The target is a DUF465 domain-containing protein from Desulfomicrobiaceae, and the starting design is a helical minibinder of 91 residues.

Target sequence: MSTPNANASASNPDTTIVHLEREIAAFEHEQAQLLSRIRELRDAEAADSTLSHAAEIFALQQEKLRLDTEILFRRNKIRLLQSQWA

Starting binder: SEEEREKIEELIDNIEKIIRRIIDAVRKFGRLLVEYAKVARELIKDKDDDIIRKLKRIKSDIYDAYDEIQEYIVKLLELIGDLIIEIIANN

This is the structural model for those sequences.
């Protein structure tokens, strides 16, 4: 089996960019759900002094950070592909 | 490539600044945790609505301080990414 000619090595970044953009959108959707849940839990704590949701709120904040980084890494991959350094 | 070096040096400077902000934000978070523990001990001695309200305020401040640390971490990662891309794109 012969290897392809290397002259066209950067010829297909557009399908990768589309895939990365779809992943970003999915993470942004998850993030919106997380932020809504955090607000809900903080409001519940404010309304009832006998409740504590601290463990869940911190876990959701940690997951928000993870989603922020996944989005950032994919945006940076797109920037590199657009400069033809993929 | 004098322009390239100047951009890289500015990114490095900004990374150092944001690291200092992260350290300060972590210290603020720690102070709030200690304050919460002290006030919670007061509640054990004397159940008082004013103490309960103070605990709610400190707890809200703790969540905000944690968020602030995370926002600075994201900014740091953005700056690191910008630095890497600048180096790679100029090669």
């Amino acid at each position: 089996m012969s290897t392809p000619n290397a002259n066209a090595s950067a010829s297909n970044p557009d399908t990768t960019i589309v895939h990365l953009e779809r992943e970003i959108a999915a993470f942004e959707h998850e993030q919106a759900q997380l932020l809504s849940r955090i607000r809900e839990l903080r409001d519940a704590e404010a309304a009832d002094s006998t409740l504590s949701h601290a463990a869940e709120i911190f876990a959701l904040q940690q997951e928000k950070l993870r989603l922020d980084t996944e989005i950032l890494f994919r945006r940076n991959k797109i920037r590199l592909l657009q400069s033809q350094w993929a | 490539s004098e322009e390239e070096r100047e951009k890289i040096e500015e990114l490095i400077d900004n990374i150092e600044k944001i690291i200092r902000r992260i350290i300060d934000a972590v210290r603020k978070f720690g102070r709030l945790l200690v304050e919460y523990a002290k006030v919670a001990r007061e509640l054990i001695k004397d159940k008082d609505d004013d103490i309960i309200r103070k605990l709610k305020r400190i707890k809200s401040d703790i969540y905000d301080a944690y968020d602030e640390i995370q926002e600075y971490i994201v900014k740091l990662l953005e700056l690191i990414g910008d630095l890497i891309i600048e180096i790679i794109a100029n090669n």

The site runs along the target's helices from R42 to S83, taking in a loop that carries S49, L51 and S52. It mixes charged and polar side chains with hydrophobic ones such as F58, L65, L72 and L80. The binder meets it with its second helix, where all mutations lie unless stated otherwise. Every complex described here is modelled, and every binding outcome is a prediction, not a measurement.

## Variant 1: K59Y and Q70Y

Binder K59 forms a salt bridge with target E45 and a hydrogen bond with S52, while binder Q70 contacts target Q61 and L65. Were the binder to take on K59Y and Q70Y, the predicted result would be a large loss of binding. No reliable pose emerges. Removing the charge that faces E45 may contribute, as may the bulk of two rings.

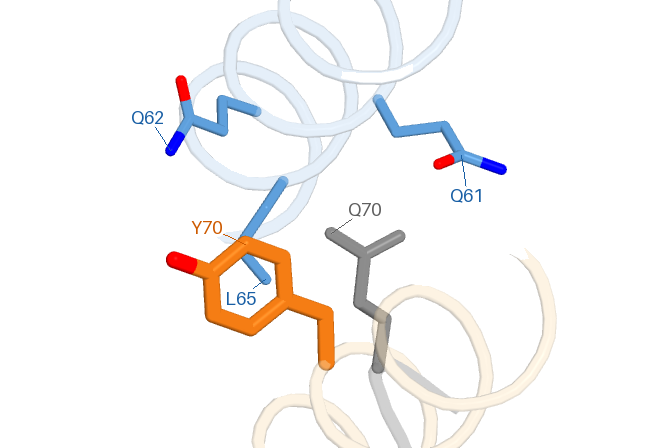
Q70Y beside target Q61, Q62 and L65, with the old side chain gray, the new one orange and target residues blue. In every panel, a dashed line is a polar contact in that particular model; some don't hold up in repeat predictions, and the text doesn't count them.

## Variant 2: K56Y, D64L and Q70R

Binder K56 touches target A46 and S49, binder D64 pairs with target R42, and binder Q70 lies against target Q61 and L65. In our computational screen, K56Y, D64L and Q70R together are predicted to weaken binding sharply. The complex cannot be modelled with confidence. Leucine cannot replace the salt bridge to R42, which is one possible cause.

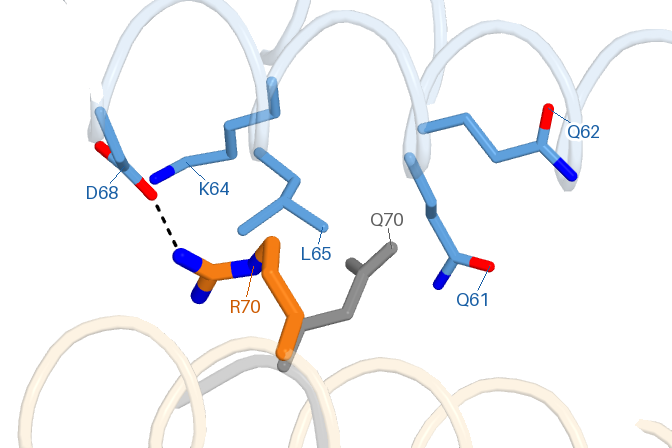
Q70R among target Q61, K64, L65 and D68.

## Variant 3: K56A and I73F

Binder K56 hydrogen-bonds to the backbone of target A46, and binder I73 only grazes target L65. When introduced, K56A and I73F have little effect on predicted binding. Alanine makes no lasting contact and phenylalanine remains marginal, suggesting that the lysine is dispensable.

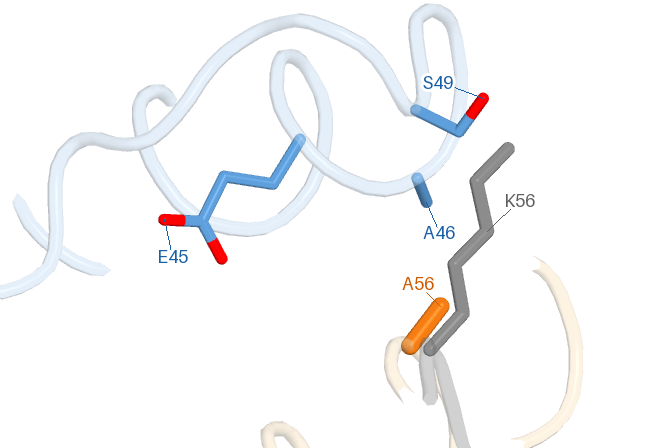
K56A near target E45, A46 and S49.

## Variant 4: K56M and Y66N

Binder K56 reaches target A46 and S49, while binder Y66 rests on target F58, Q61 and Q62, hydrogen-bonding to the last. From what the model says, K56M with Y66N likely enhances binding, and this variant becomes the running best. Methionine stays against S49. Asparagine retains contact with F58 and bonds to Q61, as binder D67 now also does. A compact amide may suit this partly polar patch, though methionine could share the credit.

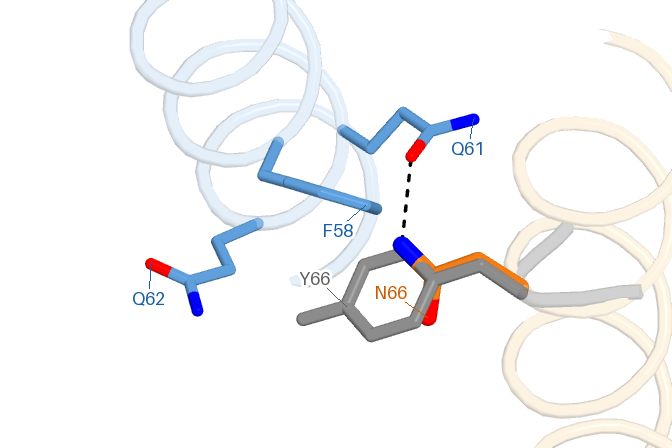
Y66N beside target F58, Q61 and Q62.

## Variant 5: K54L, Q70L and I84Q

Binder K54 and I84 have no stable partners, whereas binder Q70 touches target L65 and bonds to the backbone of Q61. For K54L, Q70L and I84Q, predicted binding is about level with the running best. Leucine at 70 contacts only Q61, and binder D67 trades its bond to Q61 for a salt bridge with target K64. These gains and losses may cancel.

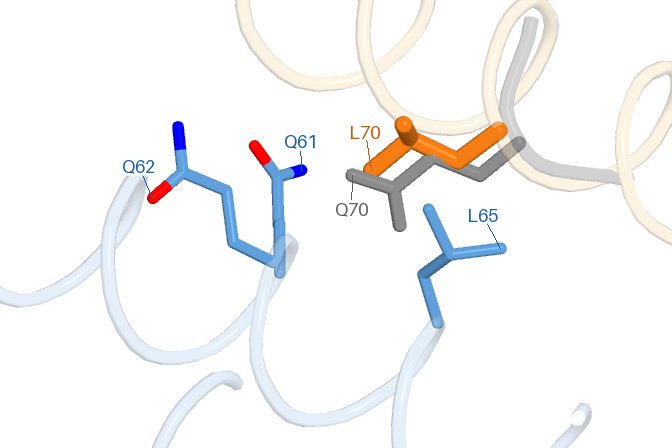
Q70L near target Q61, Q62 and L65.

## Variant 6: Y63R and I85L

Binder Y63 nestles among target R42, E45, A54, I57 and F58, with hydrogen bonds to E45 and Q61. Binder I85 meets target N76, R79 and L80. Were the binder to adopt Y63R and I85L, binding would be expected to fall steeply. No dependable pose is found. Arginine probably fills the tyrosine's pocket poorly and brings positive charge close to R42.

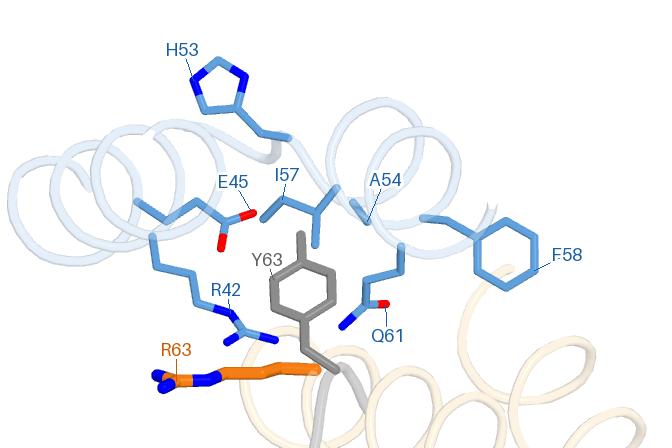
Y63R among target R42, E45, A54, I57 and F58.

## Variant 7: Y63K and I88F

The pocket residue Y63 is replaced again, this time with binder I88, which leans on target L80. In our screen, Y63K and I88F are predicted to weaken binding greatly. The pose is again uncertain. Two similar outcomes with different companion mutations implicate the loss of the tyrosine, although neither isolates it.

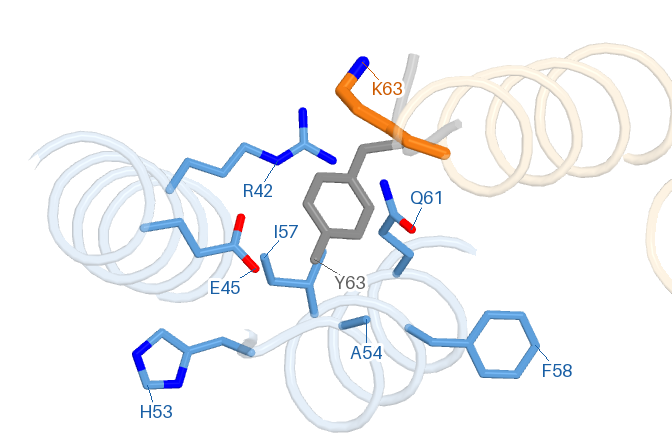
Y63K among target R42, E45, A54, I57 and F58.

## Variant 8: S60D and N66L

Binder S60 hydrogen-bonds to target R42, and binder N66 touches target F58 and bonds to Q61. Introduced together, S60D and N66L impair predicted binding. Aspartate gains a salt bridge with R42, while leucine keeps the packing but loses the bond to Q61. That bond may matter more than a second acid beside an arginine already paired with binder D64.

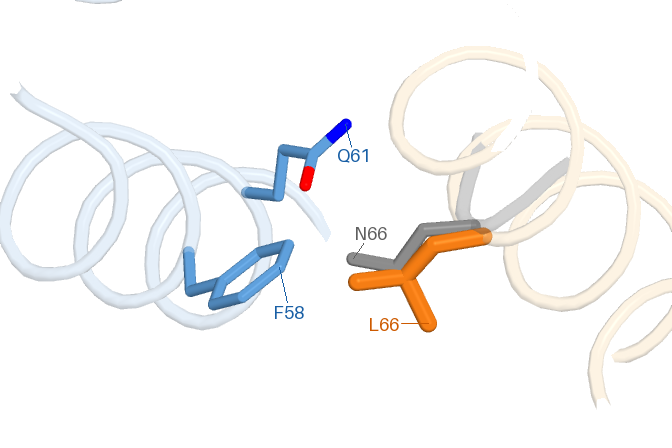
N66L against target F58 and Q61.

## Variant 9: K59R and A89L

Binder K59 engages target E45 and S52, while binder A89 has no steady partner. According to the model, K59R with A89L likely strengthens binding, and both are carried forward. Arginine keeps the E45 salt bridge and bonds to the backbone of target L51 in place of S52. Leucine reaches target S83. Longer reach at either end of the interface could explain the gain.

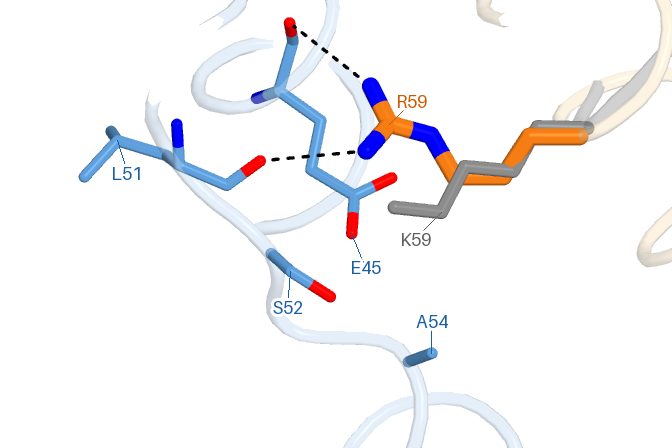
K59R near target E45, L51 and S52.

## Variant 10: F29Y, R59N and N66Q

Binder F29, in the first helix, brushes target F58. Binder R59 holds target E45 and L51, and binder N66 bonds to target Q61. With F29Y, R59N and N66Q, predicted binding drops far below the running best. Asparagine at 59 makes only a hydrogen bond to E45, glutamine loses the bond to Q61, and tyrosine has no steady contact. Binder I62 and Y63 also leave F58, suggesting that the centre of the interface loosens.

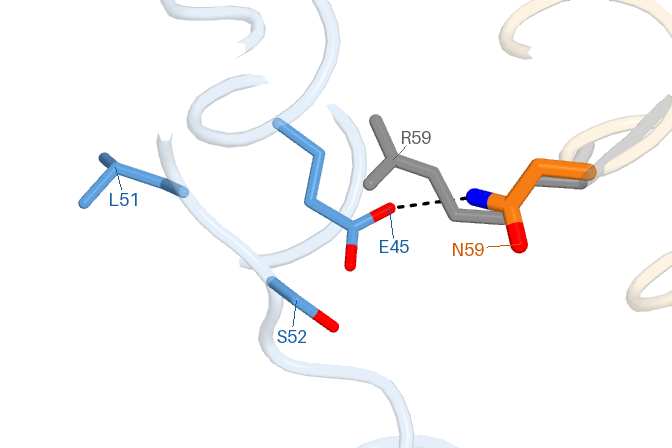
R59N near target E45, L51 and S52.

## Variant 11: Q70F and D82R

Binder Q70 lies on target Q61 and L65, and binder D82 forms a salt bridge with target R79. Were Q70F and D82R adopted, the model would predict a loss of binding. Phenylalanine adds contact with target Q62, and binder D67 switches from target Q61 to K64. The new arginine hardly meets R79, and replacing attraction with like charges plausibly outweighs the added packing.

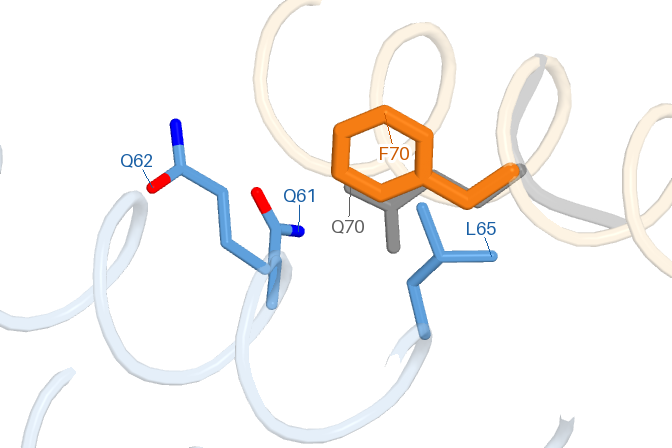
Q70F against target Q61, Q62 and L65.

## Variant 12: D64Q, Q70L and E78F

Binder D64 pairs with target R42, Q70 contacts target Q61 and L65, and E78 rests on target L72. Our screen predicts much weaker binding for D64Q, Q70L and E78F. No trustworthy pose results. Since Q70L was tolerated in variant 5, suspicion falls on the ring at 78 or the lost charge at 64, which variant 2 also removed.

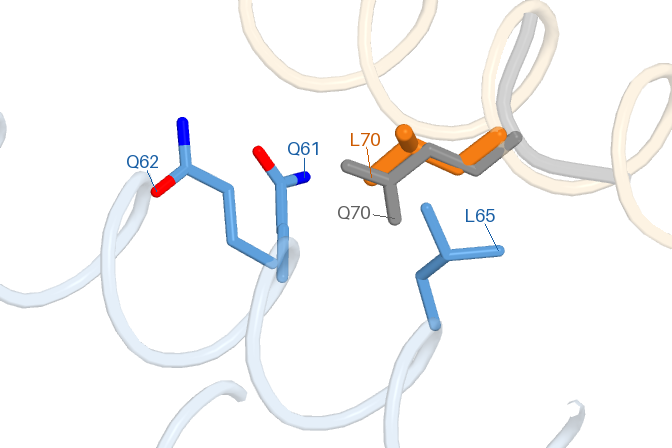
Q70L beside target Q61, Q62 and L65.

## Variant 13: I52A and L77I

Binder I52 skims target S49, and binder L77 sits against target T69. When introduced, I52A and L77I reduce predicted binding. Alanine loses the slight contact, and isoleucine meets target L72 instead of T69. Branching close to the backbone may fit less well here, and isoleucine also favors a helix less than leucine does.

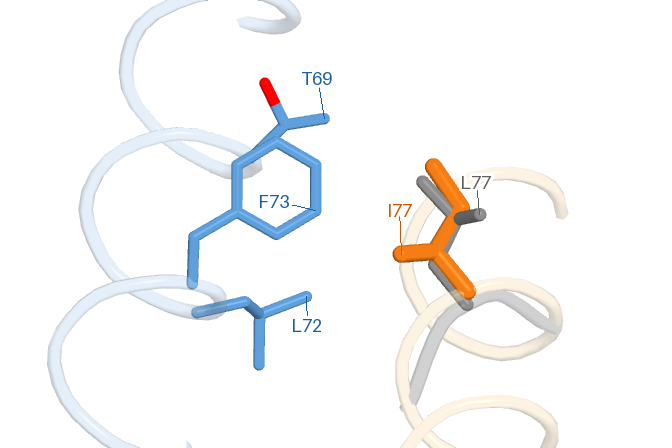
L77I near target T69, L72 and F73.

## Variant 14: I52T, Q70L and E71N

Binder I52 lightly touches target S49, Q70 meets target Q61 and L65, and E71 has no lasting partner. From the model, I52T, Q70L and E71N likely enhance binding, giving a new running best. Threonine remains peripheral and leucine rests on Q61. Target K64 now makes both a hydrogen bond with binder N71 and a salt bridge with binder D67, which leaves Q61. That bridge also appeared in variant 5 without benefit, so the asparagine's bond is a plausible, though unisolated, source of the gain.

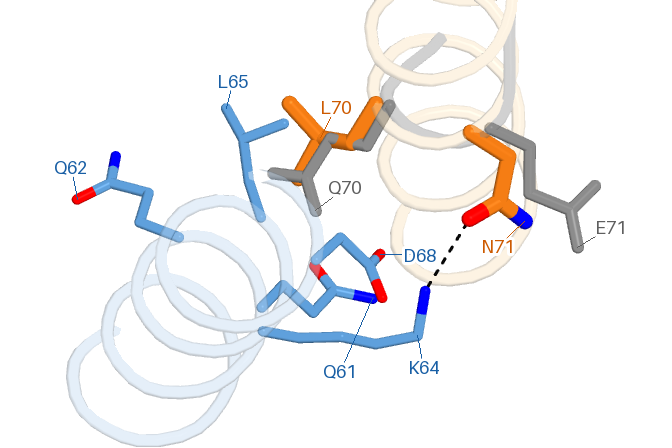
Q70L and E71N near target Q61, K64, L65 and D68.

## Variant 15: N66W, D67E and L70I

Binder N66 bonds to target Q61, D67 pairs with target K64, and L70 lies on Q61. For N66W, D67E and L70I, predicted binding is weaker than that of the running best. Tryptophan touches target F58 and Q61 without the hydrogen bond, and the longer glutamate loses K64. Isoleucine adds contact with target L65, apparently too little to offset two lost polar interactions.

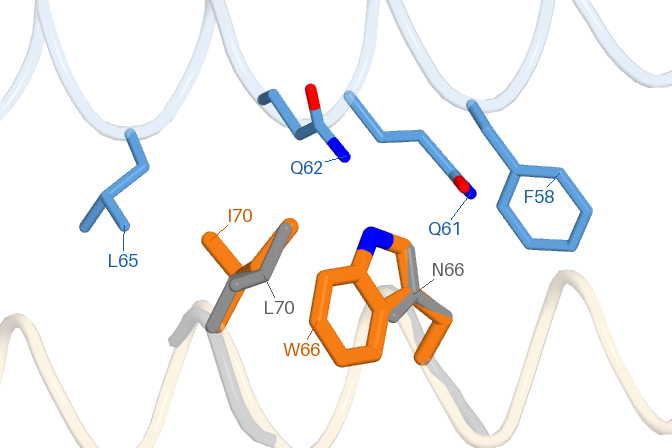
N66W and L70I beside target F58, Q61, Q62 and L65.

## Variant 16: E9A and E78Q

Binder E9, in the first helix, makes no steady target contact, while binder E78 rests on target L72. Were the binder to take on E9A and E78Q, predicted binding would scarcely change. Alanine gains no partner and glutamine keeps L72, so that contact probably relies on the side chain's carbon atoms more than its charge.

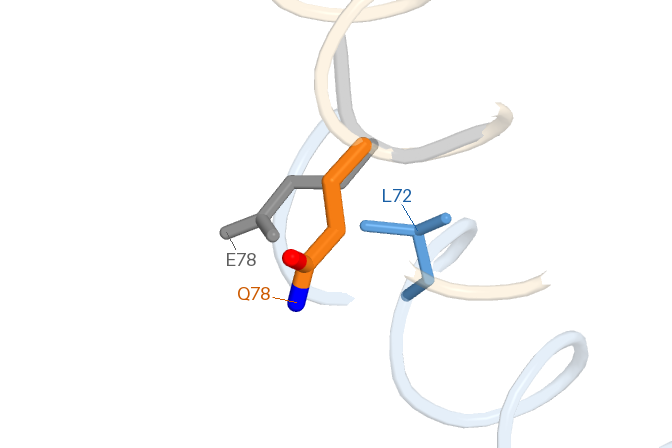
E78Q against target L72.

## Variant 17: R20K and K54L

Neither binder R20, in the first helix, nor binder K54 engages the target. In our screen, R20K and K54L are predicted to leave binding essentially unchanged. Both replacements stay out of the interface, which likely explains their tolerance.

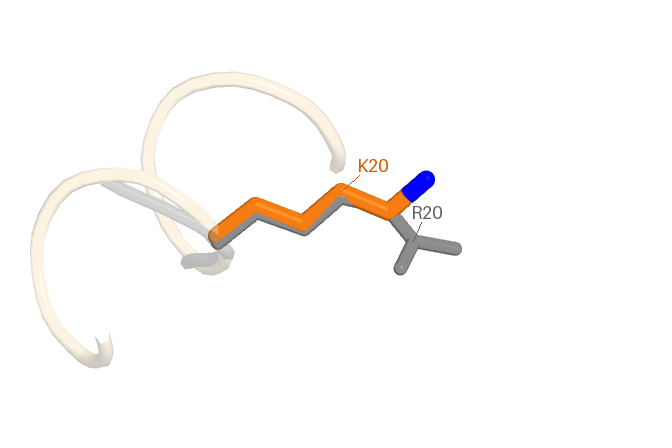
R20K, with no target residue close enough to be drawn.

## Variant 18: R20K and E78Q

Binder R20 lies away from the site, and binder E78 contacts target L72. Introduced as a pair, R20K and E78Q have no clear effect on predicted binding. Lysine finds no partner and glutamine preserves the packing, consistent with the two preceding variants.

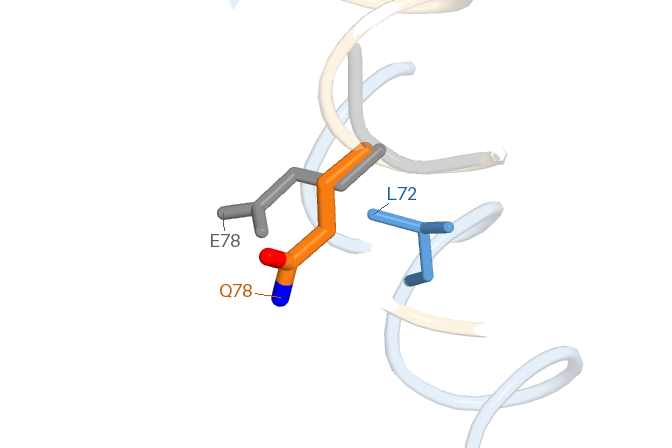
E78Q beside target L72.

## Variant 19: T52K, R59K and L89K

Binder T52 grazes target S49, R59 engages target E45 and L51, and L89 touches target S83. By the model's account, T52K, R59K and L89K likely diminish binding. Lysine at 52 makes no steady contact. At 59 it keeps the salt bridge but packs less on E45 and exchanges L51 for target S52, and at 89 it scarcely reaches S83. This undoes the contacts gained in variant 9, supporting their value without separating them.

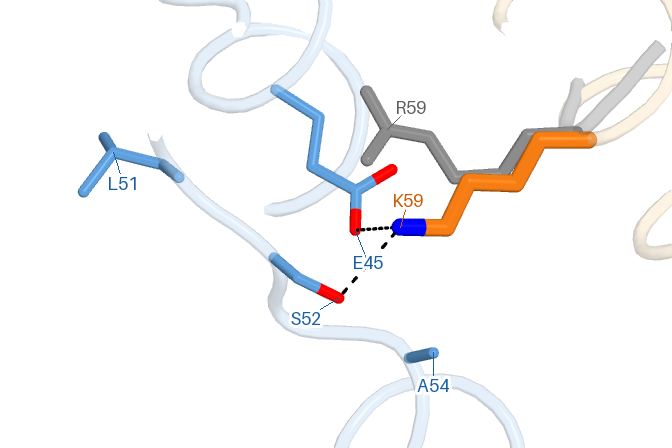
R59K near target E45, L51 and S52.

## The resulting design

The best design overall is variant 14, which carries I52T, K56M, K59R, Y66N, Q70L, E71N and A89L. Its interface is modelled with confidence, and its predicted binding is far better than that of the starting design.

Final binder: SEEEREKIEELIDNIEKIIRRIIDAVRKFGRLLVEYAKVARELIKDKDDDITRKLMRIRSDIYDANDEILNYIVKLLELIGDLIIEIILNN

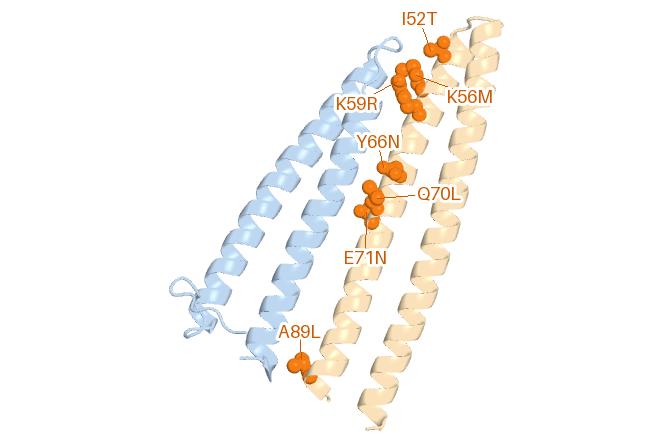
The whole final complex, with the target pale blue, the binder pale orange and side chains that differ from the start as orange spheres.

## What the target wants

The predictions favor a tyrosine at binder position 63, filling the pocket between target R42, E45, A54, I57 and F58. Around it they favor complementary charges: arginine at 59 for target E45, and aspartates at 64, 67 and 82 for target R42, K64 and R79. Short amides suit the middle of the helix, with binder N66 bonding to target Q61 and N71 to K64. Hydrophobic side chains complete the interface, including binder M56, I62, L70, V74, I85 and L89, with leucine preferred at 77. Position 78 accepts glutamate or glutamine against target L72.

The predictions disfavor designs that put a basic residue at 63 or 82, remove the charge at 59 or 64, lengthen D67, or replace N66 with leucine, glutamine or tryptophan. Added aromatic bulk brings no predicted gain, nor do the changes tried at the non-contacting positions 9, 20, 54 and 84. Because mutations were always combined, these preferences for individual positions remain inferences.